# Refining a nanobody interface on the helical face of HPr

## The starting template and its footprint

The target was the phosphocarrier protein HPr from Eubacteriales, a small protein of the bacterial sugar-uptake system that carries a phosphate group on a histidine. The binder was a nanobody, a single antibody domain that reaches its target mainly through three loops, CDR1, CDR2 and CDR3. Residues are numbered sequentially along each chain, not by an antibody scheme.

Target sequence: MRQFDYVIKDPEGLHARPAGLLVQCAKECTSKISISTSQASADAKKLFKVMGLGVASGEKFTVTVEGKDEAVDSDKIRAFLEANL

Starting nanobody sequence: QVQLQESGGGLVQPGGSLRLSCAASGSSVSRSDVGWYRQAPGKQREPVAISLLGMPPMYAEPVKGRFTISRDNAQNKVYLQMNSLKPEDTAVYYCWLYDVRARRQSWGQGTQVTVSS

Modelled complex:
């Protein structure tokens, strides 16, 4: 299991655009990936669940990656977030 | 100032069809992410269909196979074709647009869809 925090910089928070890009990235991974806040958790491969977390601009969320390829997949998700969000 | 104006809502029997239209001004549909959300009485607004630039459309599970989002770039419009309508589809439907360059989202005023015998 790999786990890391990320603070979203998008001024509108984790709305449809950044959520959709993240979901696309997660679907390329073989690992089980989840996004968690203090109040809720969502499968990172389900757009409408991710959007339902309601992550606001500047809020922190936790990414959890679990599977055979978790090291590679964790790095991929982190790099994607840093470059795009 | 981006303006979105929905139309095409109304009263329809179960099993019927409606086509919602959203006329956009102040932003280009062809360069924007677009979508449709709905809000039933006493419930939170929820996404129904989302079309992000460069990606296939995505649909909420209850409407998958029945609803289709599309664009008319020449007329700067977004559509939602709703088939096999059910009473649980009753809601106010809102057009959504995100201008990718301006990083600004916009909402329409909503159009009522009522599915009832």
């Amino acid at each position: 299991m790999r786990q890391f925090d990320y603070v979203i910089k998008d001024p509108e928070g984790l709305h449809a655009r950044p959520a959709g890009l993240l979901v696309q990235c997660a679907k390329e991974c073989t690992s089980k990936i989840s996004i968690s806040t203090s109040q809720a958790s969502a499968d990172a491969k389900k757009l409408f669940k991710v959007m339902g977390l309601g992550v606001a601009s500047g809020e922190k969320f936790t990414v959890t990656v679990e599977g055979k390829d978790e090291a590679v997949d964790s790095d991929k998700i982190r790099a994607f977030l840093e470059a795009n969000l | 100032q981006v303006q979105l104006q929905e139309s095409g809502g109304g009263l329809v029997q179960p099993g019927g069809s409606l086509r919602l239209s959203c006329a956009a001004s102040g932003s280009s549909v062809s360069r924007s992410d677009v979508g449709w959300y709905r809000q039933a009485p006493g419930k939170q607004r929820e996404p129904v269909a989302i079309s992000l630039l460069g990606m296939p459309p995505m649909y909420a599970e209850p409407v998958k196979g029945r609803f289709t989002i599309s664009r008319d770039n020449a007329q700067n419009k977004v559509y939602l074709q709703m088939n096999s309508l059910k009473p649980e589809d009753t809601a106010v439907y809102y057009c959504w647009l995100y201008d990718v360059r301006a990083r600004r989202q916009s909402w329409g005023q909503g159009t009522q869809v009522t599915v009832s015998s």

The structures and the effects of the edits were all computed from modelled interfaces; none was measured by experiment.

In the starting model, CDR2 lay over a largely hydrophobic patch of HPr. The binder's Ile50 rested against the target's Leu47 and Phe48, Met58 against Leu47, and Met55 against Gly20 and Gln24. Two framework residues, Pro47 and Ala60, also met the target's Phe48. On the other side of the footprint, Asp33 of CDR1 formed a salt bridge with the target's Arg17, while CDR3 placed Trp96 on Ala16, Tyr98 on His15 and Val100 on Arg17. Each step below was compared with the running best design, called the template.

## The centre of CDR2 and the tip of CDR3

The first step combined Ile50→Leu + Tyr98→Phe. In the template, Ile50 covered the target's Leu47 and Phe48, and Tyr98 lay against His15. The pair ranked level with the template, which was kept. Leu50 touched Phe48 and Met51 instead, and Phe98 stayed on His15. The binder's Leu53 gained a backbone hydrogen bond to Arg17, but Leu52 lost its contacts with Arg17 and Gly20. Both edits preserved hydrophobic or aromatic character, which probably explains the small effect.

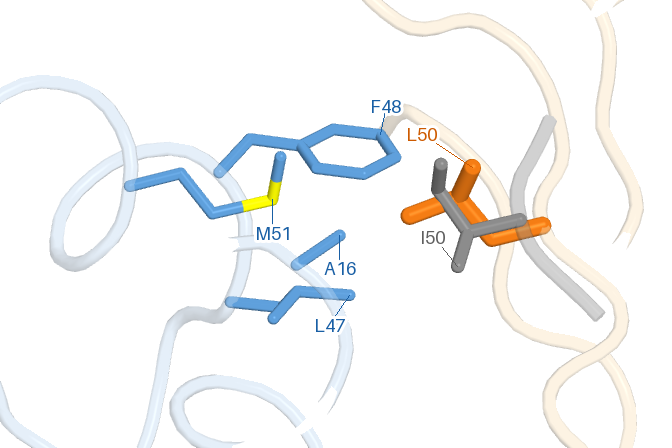
Close-up of Ile50→Leu, with the old side chain in gray, the new one in orange and the target's Ala16, Leu47, Phe48 and Met51 in blue. Dashes in these pictures mark polar contacts in a single prediction; the text counts only contacts that most of the models share.

The second step paired Leu52→Gly + Tyr98→Arg. Leu52 had been in contact with the target's Arg17 and Gly20, and Tyr98 with His15. The variant ranked far worse, and the template stood. The model no longer gave a dependable placement for the complex, so no new contacts can be described. A likely factor was the removal of the whole Leu52 side chain, though the added positive charge near Arg17 may have contributed equally.

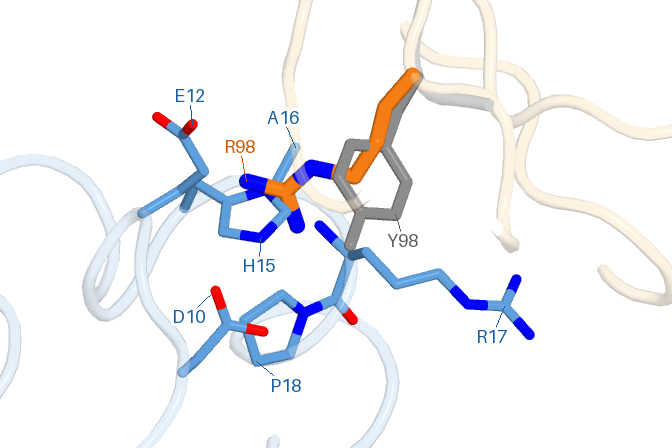
Close-up of Tyr98→Arg, laid onto the earlier design's pose, with the target's Asp10, Glu12, His15, Ala16, Arg17 and Pro18.

In the third step the edits were Leu52→Phe + Leu53→Ile. Leu52 again began on the target's Arg17 and Gly20, while Leu53 made only marginal contact with Arg17. There was no clear change in rank, and the template was retained. Phe52 kept both contacts and added Ala16; Ile53 remained marginal. Meanwhile the binder's Ile50 exchanged Leu47 for Met51. The larger ring apparently found room here, but its extra contact brought no predicted advantage.

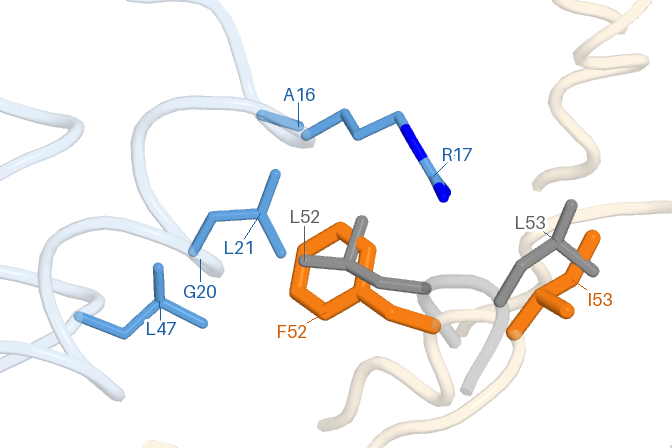
Close-up of Leu52→Phe and Leu53→Ile, with the target's Ala16, Arg17, Gly20, Leu21 and Leu47.

The fourth step made three edits in CDR2: Leu52→Gln + Met58→Asn + Tyr59→Ile. The old residues touched Arg17 and Gly20, Leu47, and the edge of Phe48 on the target, respectively. This combination ranked better and became the new template. The Gln52 side chain hydrogen-bonded to the backbone of Ala16, Asn58 contacted both Leu47 and Phe48, and Ile59 stayed peripheral. Ile50 again moved from Leu47 to Met51. The new polar contact at Gln52 may have helped, but the gain belongs to the three edits together.

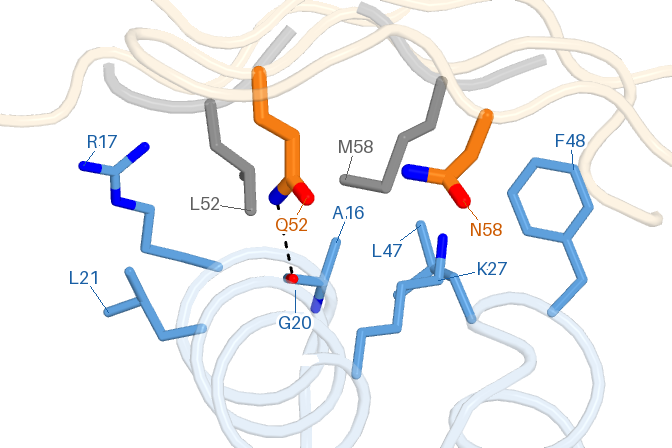
Close-up of Leu52→Gln and Met58→Asn, with the target's Ala16, Arg17, Gly20, Leu21, Lys27, Leu47 and Phe48.

## The Arg17 side and its neighbours

The fifth step joined Asp33→Tyr + Tyr98→Gly. Asp33 held the salt bridge with the target's Arg17, and Tyr98 now touched both His15 and Arg17. The double variant ranked far worse and was not carried forward. Its predicted binding arrangement could not be trusted. Loss of the negative charge opposite Arg17 is a plausible cause, although the loss of the Tyr98 side chain cannot be separated from it.

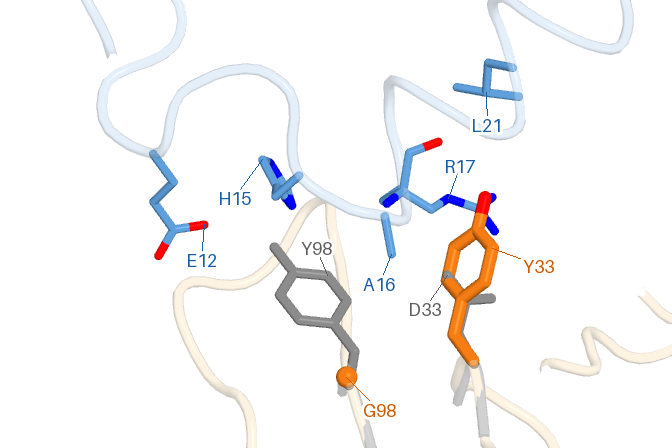
Close-up of Asp33→Tyr and Tyr98→Gly, laid onto the earlier design's pose, with the target's Glu12, His15, Ala16, Arg17 and Leu21.

The sixth step tested Gln52→Phe + Asn58→Ile + Val100→Tyr. These positions supplied the hydrogen bond to the backbone of the target's Ala16, the contacts with Leu47 and Phe48, and the contact with Arg17. The result ranked far below the template, which remained in place, and no reliable interface was predicted. Two polar side chains had been replaced by hydrophobic ones, and Val100 by a much larger residue; crowding at position 100 is one possible reason.

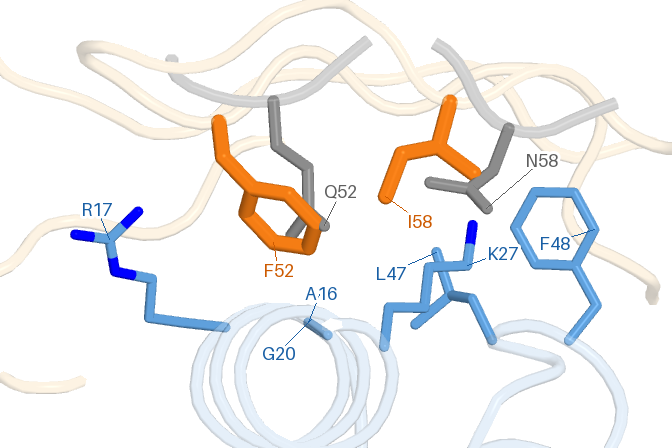
Close-up of Gln52→Phe and Asn58→Ile, with the target's Ala16, Arg17, Gly20, Lys27, Leu47 and Phe48.

The seventh step used Met55→Ile + Val100→Tyr. Met55 covered the target's Gly20, Leu21 and Gln24, and Val100 touched Arg17. Again the ranking fell sharply, and the template was unchanged. The complex lacked a convincing modelled arrangement. The greater bulk of Tyr100 was a reasonable suspect, but this step alone could not distinguish it from the change at position 55.

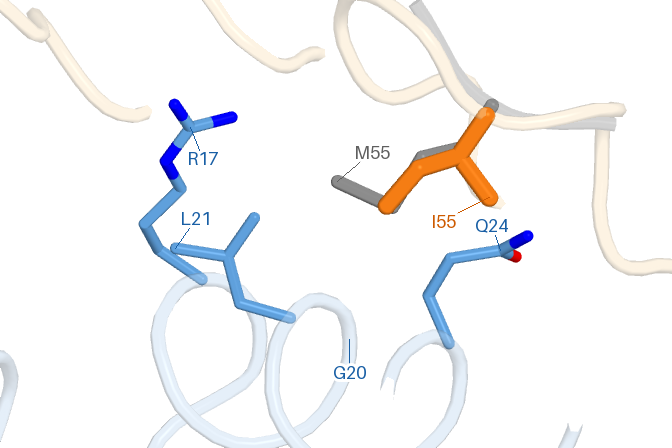
Close-up of Met55→Ile, with the target's Arg17, Gly20, Leu21 and Gln24.

In the eighth step, Asp33→Asn was combined with Ile59→Leu. Asp33 still bridged to the target's Arg17, whereas Ile59 only grazed Phe48. The variant ranked far worse, leaving the template as before, and its interface was not confidently resolved. Asn is close to Asp in size but carries no charge, so the lost salt bridge is the likelier explanation.

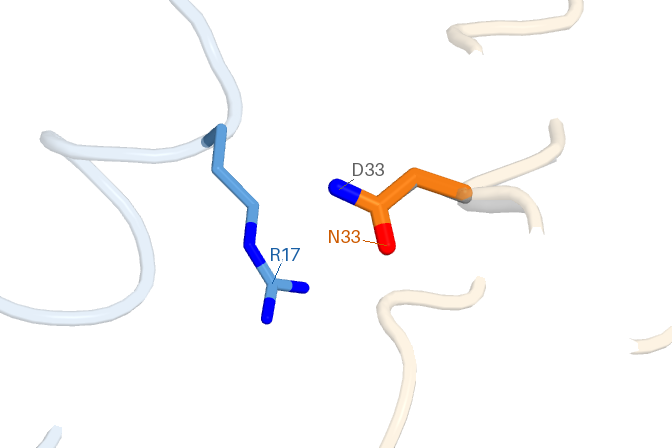
Close-up of Asp33→Asn, laid onto the earlier design's pose, with the target's Arg17.

## The hydrophobic patch and the outer loops

The ninth step consisted of Ile50→Phe + Met55→Ile. Ile50 lay on the target's Phe48 and Met51, and Met55 on Gly20, Leu21 and Gln24. The pair ranked far better and replaced the template. Phe50 reached Leu47, Phe48 and Met51 together, while Ile55 kept Gly20 and Leu21 but gave up Gln24. The binder's Arg103 gained a salt bridge with Glu12, and Tyr98 lost His15. The broader hydrophobic surface of Phe50 probably contributed, without accounting for the whole gain.

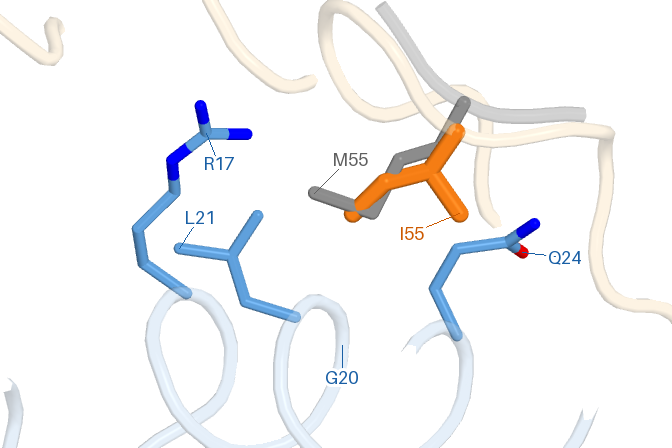
Close-up of Met55→Ile, with the target's Arg17, Gly20, Leu21 and Gln24.

The tenth step brought together Arg31→Gly + Tyr98→Asp. Arg31 had no lasting contact with HPr, and Tyr98 touched the target's Arg17. The new version ranked better and was adopted as the template. Neither Gly31 nor Asp98 made a stable contact, so the modelled contacts do not explain the improvement.

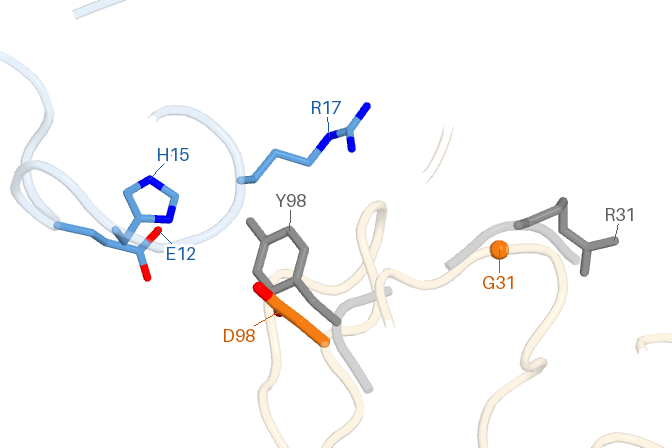
Close-up of Tyr98→Asp and Arg31→Gly, with the target's Glu12, His15 and Arg17.

The eleventh step introduced Leu53→Asp + Asp98→Tyr. Leu53 contributed a backbone hydrogen bond to the target's Arg17, while Asp98 had no stable partner. The variant ranked far worse, and the template was kept. No dependable pose emerged. An acidic side chain near Arg17 might have seemed favorable on charge alone, so the contacts leave this result unexplained.

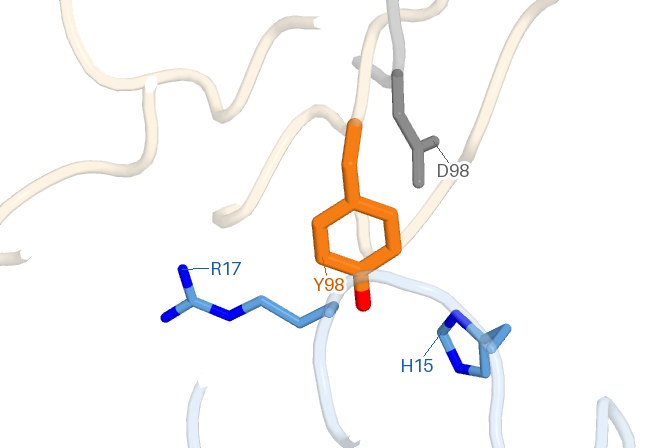
Close-up of Asp98→Tyr, with the target's His15 and Arg17.

The twelfth step combined Asp33→Tyr + Asn58→Met. Asp33 both contacted and formed a salt bridge with the target's Arg17; Asn58 now hydrogen-bonded to Lys27 as well as touching Leu47 and Phe48. The outcome was a far worse rank, so the template stayed. The predicted complex lost its definition. Both edits removed polar or charged partners for basic target residues, a probable shared cause.

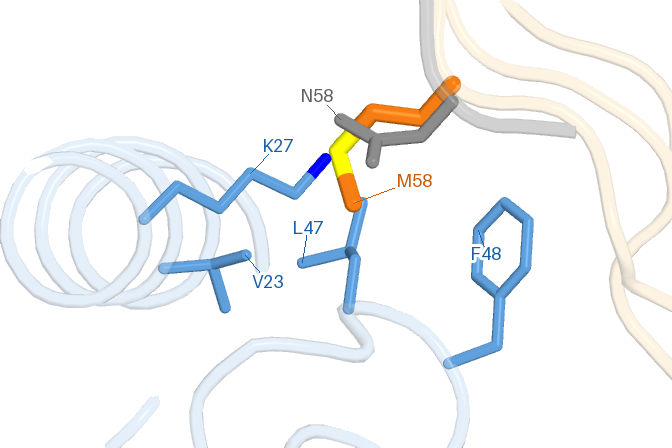
Close-up of Asn58→Met, laid onto the earlier design's pose, with the target's Val23, Lys27, Leu47 and Phe48.

The thirteenth step was Phe50→Leu + Arg103→Glu. Phe50 spanned the target's Leu47, Phe48 and Met51, and Arg103 had only a slight contact with Glu12. This pair ranked worse, and the template held. Leu50 retained Phe48 and Met51 but lost Leu47, while Glu103 had no stable contact. The smaller side chain at position 50 offers a plausible reason, with the charge reversal at 103 as a possible contributor.

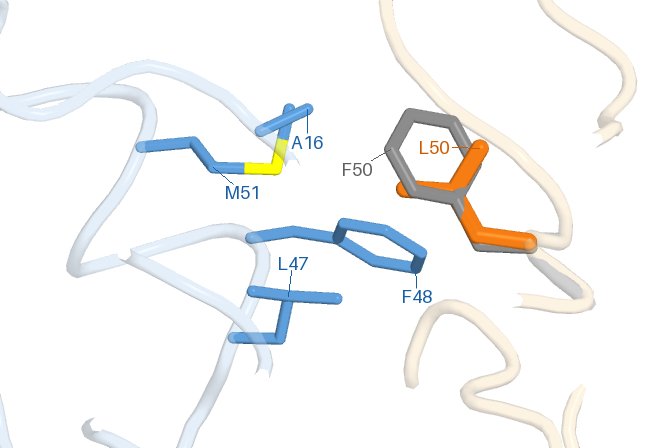
Close-up of Phe50→Leu, with the target's Ala16, Leu47, Phe48 and Met51.

The fourteenth step tried Asn58→Trp + Trp96→Met. Asn58 engaged the target's Lys27, Leu47 and Phe48; Trp96 covered Ala16. The double variant ranked far worse than the template, which was not replaced, and no credible binding arrangement was obtained. The large Trp58 may have been too bulky for the site, but the loss of Trp96 is an equally open explanation.

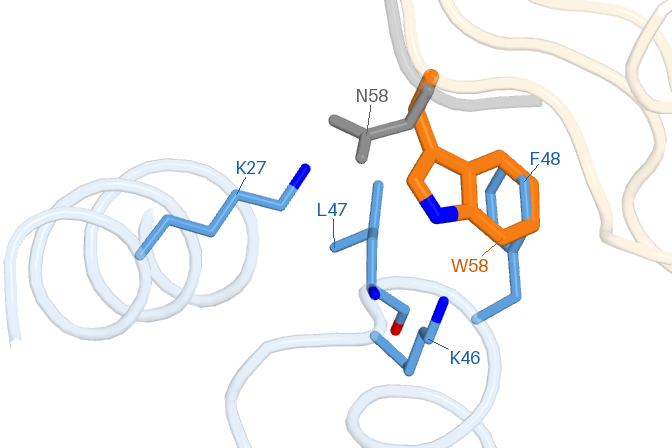
Close-up of Asn58→Trp, laid onto the earlier design's pose, with the target's Lys27, Lys46, Leu47 and Phe48.

The fifteenth step paired Phe50→Leu + Pro56→Tyr. Phe50 had its three hydrophobic partners, and Pro56 rested on the target's Gln24. Rank again worsened, and the template was preserved. Leu50 lost Leu47. Around Gln24, Tyr56 and Gly54 each formed a backbone hydrogen bond, and Ile55 added a contact. These gains evidently did not offset the costs, among which the reduced hydrophobic cover at position 50 is a likely one.

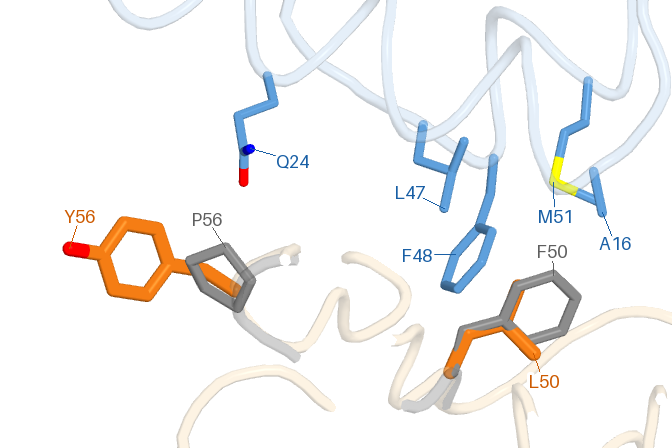
Close-up of Phe50→Leu and Pro56→Tyr, with the target's Ala16, Gln24, Leu47, Phe48 and Met51.

The sixteenth step made Phe50→Ile + Leu53→Ile. Phe50 covered the target's Leu47, Phe48 and Met51, and Leu53 provided its backbone hydrogen bond to Arg17. The variant ranked worse, so the template carried on. Ile50 kept Phe48 and Met51 without Leu47, whereas Ile53 preserved the backbone bond. The smaller residue at position 50 is therefore the more probable source of the loss.

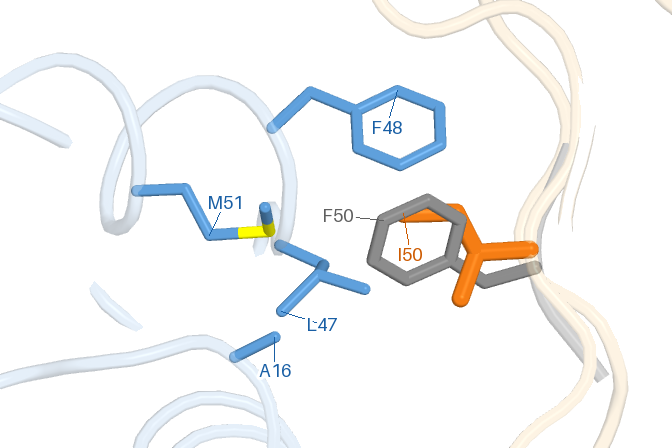
Close-up of Phe50→Ile, with the target's Ala16, Leu47, Phe48 and Met51.

The seventeenth step joined Val34→Leu + Asp98→Tyr + Gln105→Asn. None of the three original residues had a stable contact with HPr. The combination was indistinguishable in rank from the template, which was retained. Tyr98 regained contact with the target's Arg17, while Leu34 and Asn105 remained without partners. The recovered contact apparently carried little net benefit in this setting.

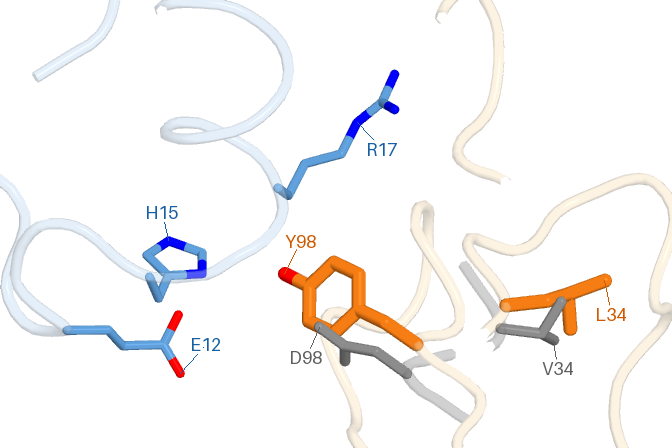
Close-up of Asp98→Tyr and Val34→Leu, with the target's Glu12, His15 and Arg17.

## The resulting interface

The best design overall was the template established at the tenth step. It ranked far better than the starting nanobody and differed from it by Arg31→Gly + Ile50→Phe + Leu52→Gln + Met55→Ile + Met58→Asn + Tyr59→Ile + Tyr98→Asp.

Final nanobody sequence: QVQLQESGGGLVQPGGSLRLSCAASGSSVSGSDVGWYRQAPGKQREPVAFSQLGIPPNIAEPVKGRFTISRDNAQNKVYLQMNSLKPEDTAVYYCWLDDVRARRQSWGQGTQVTVSS

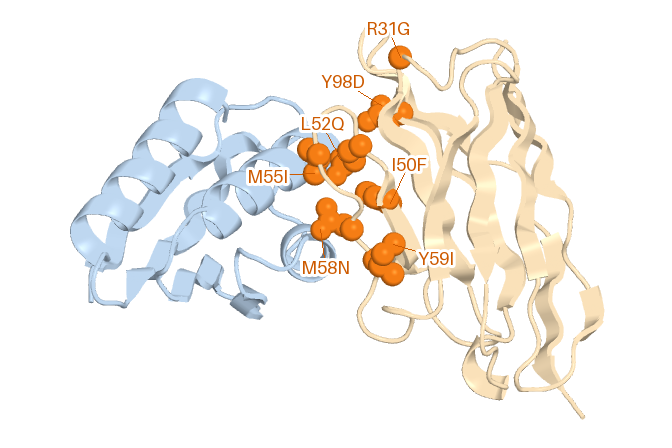
The whole final complex, with the target in pale blue, the binder in pale orange and the side chains that differ from the start shown as orange spheres.

## What this surface favors in a binder

The predictions favored an acidic residue at binder position 33, facing the target's Arg17. Every replacement of Asp33, whether by Tyr or by Asn, accompanied a severe loss, though always beside another edit. At position 50 they favored a large aromatic side chain across Leu47, Phe48 and Met51: each return from Phe to Leu or Ile ranked worse, again in combination.

Around this hydrophobic centre, polar groups also had a place. Gln52 could reach the backbone of Ala16, and Asn58 could serve Lys27 while still touching Leu47 and Phe48. Replacing Asn58 with Ile, Met or Trp always coincided with a large loss, but never as a lone edit. Ile55 suited the Gly20 and Leu21 surface when paired with Phe50. Trp96 on Ala16 is worth keeping provisionally, since its only replacement came with Asn58→Trp.

The predictions advised against Tyr at position 100, which appeared in two strongly unfavorable combinations, and against Asp at position 53, where Ile was tolerated. Position 98 gave no firm rule: Phe, Tyr and Asp all appeared in acceptable designs, while Arg and Gly appeared only in poor ones with other disruptive edits. Near the target's Lys46, the binder's Glu61 formed a favorable salt bridge, but Lys64 placed a like charge close by; an additional positive charge there would be best avoided.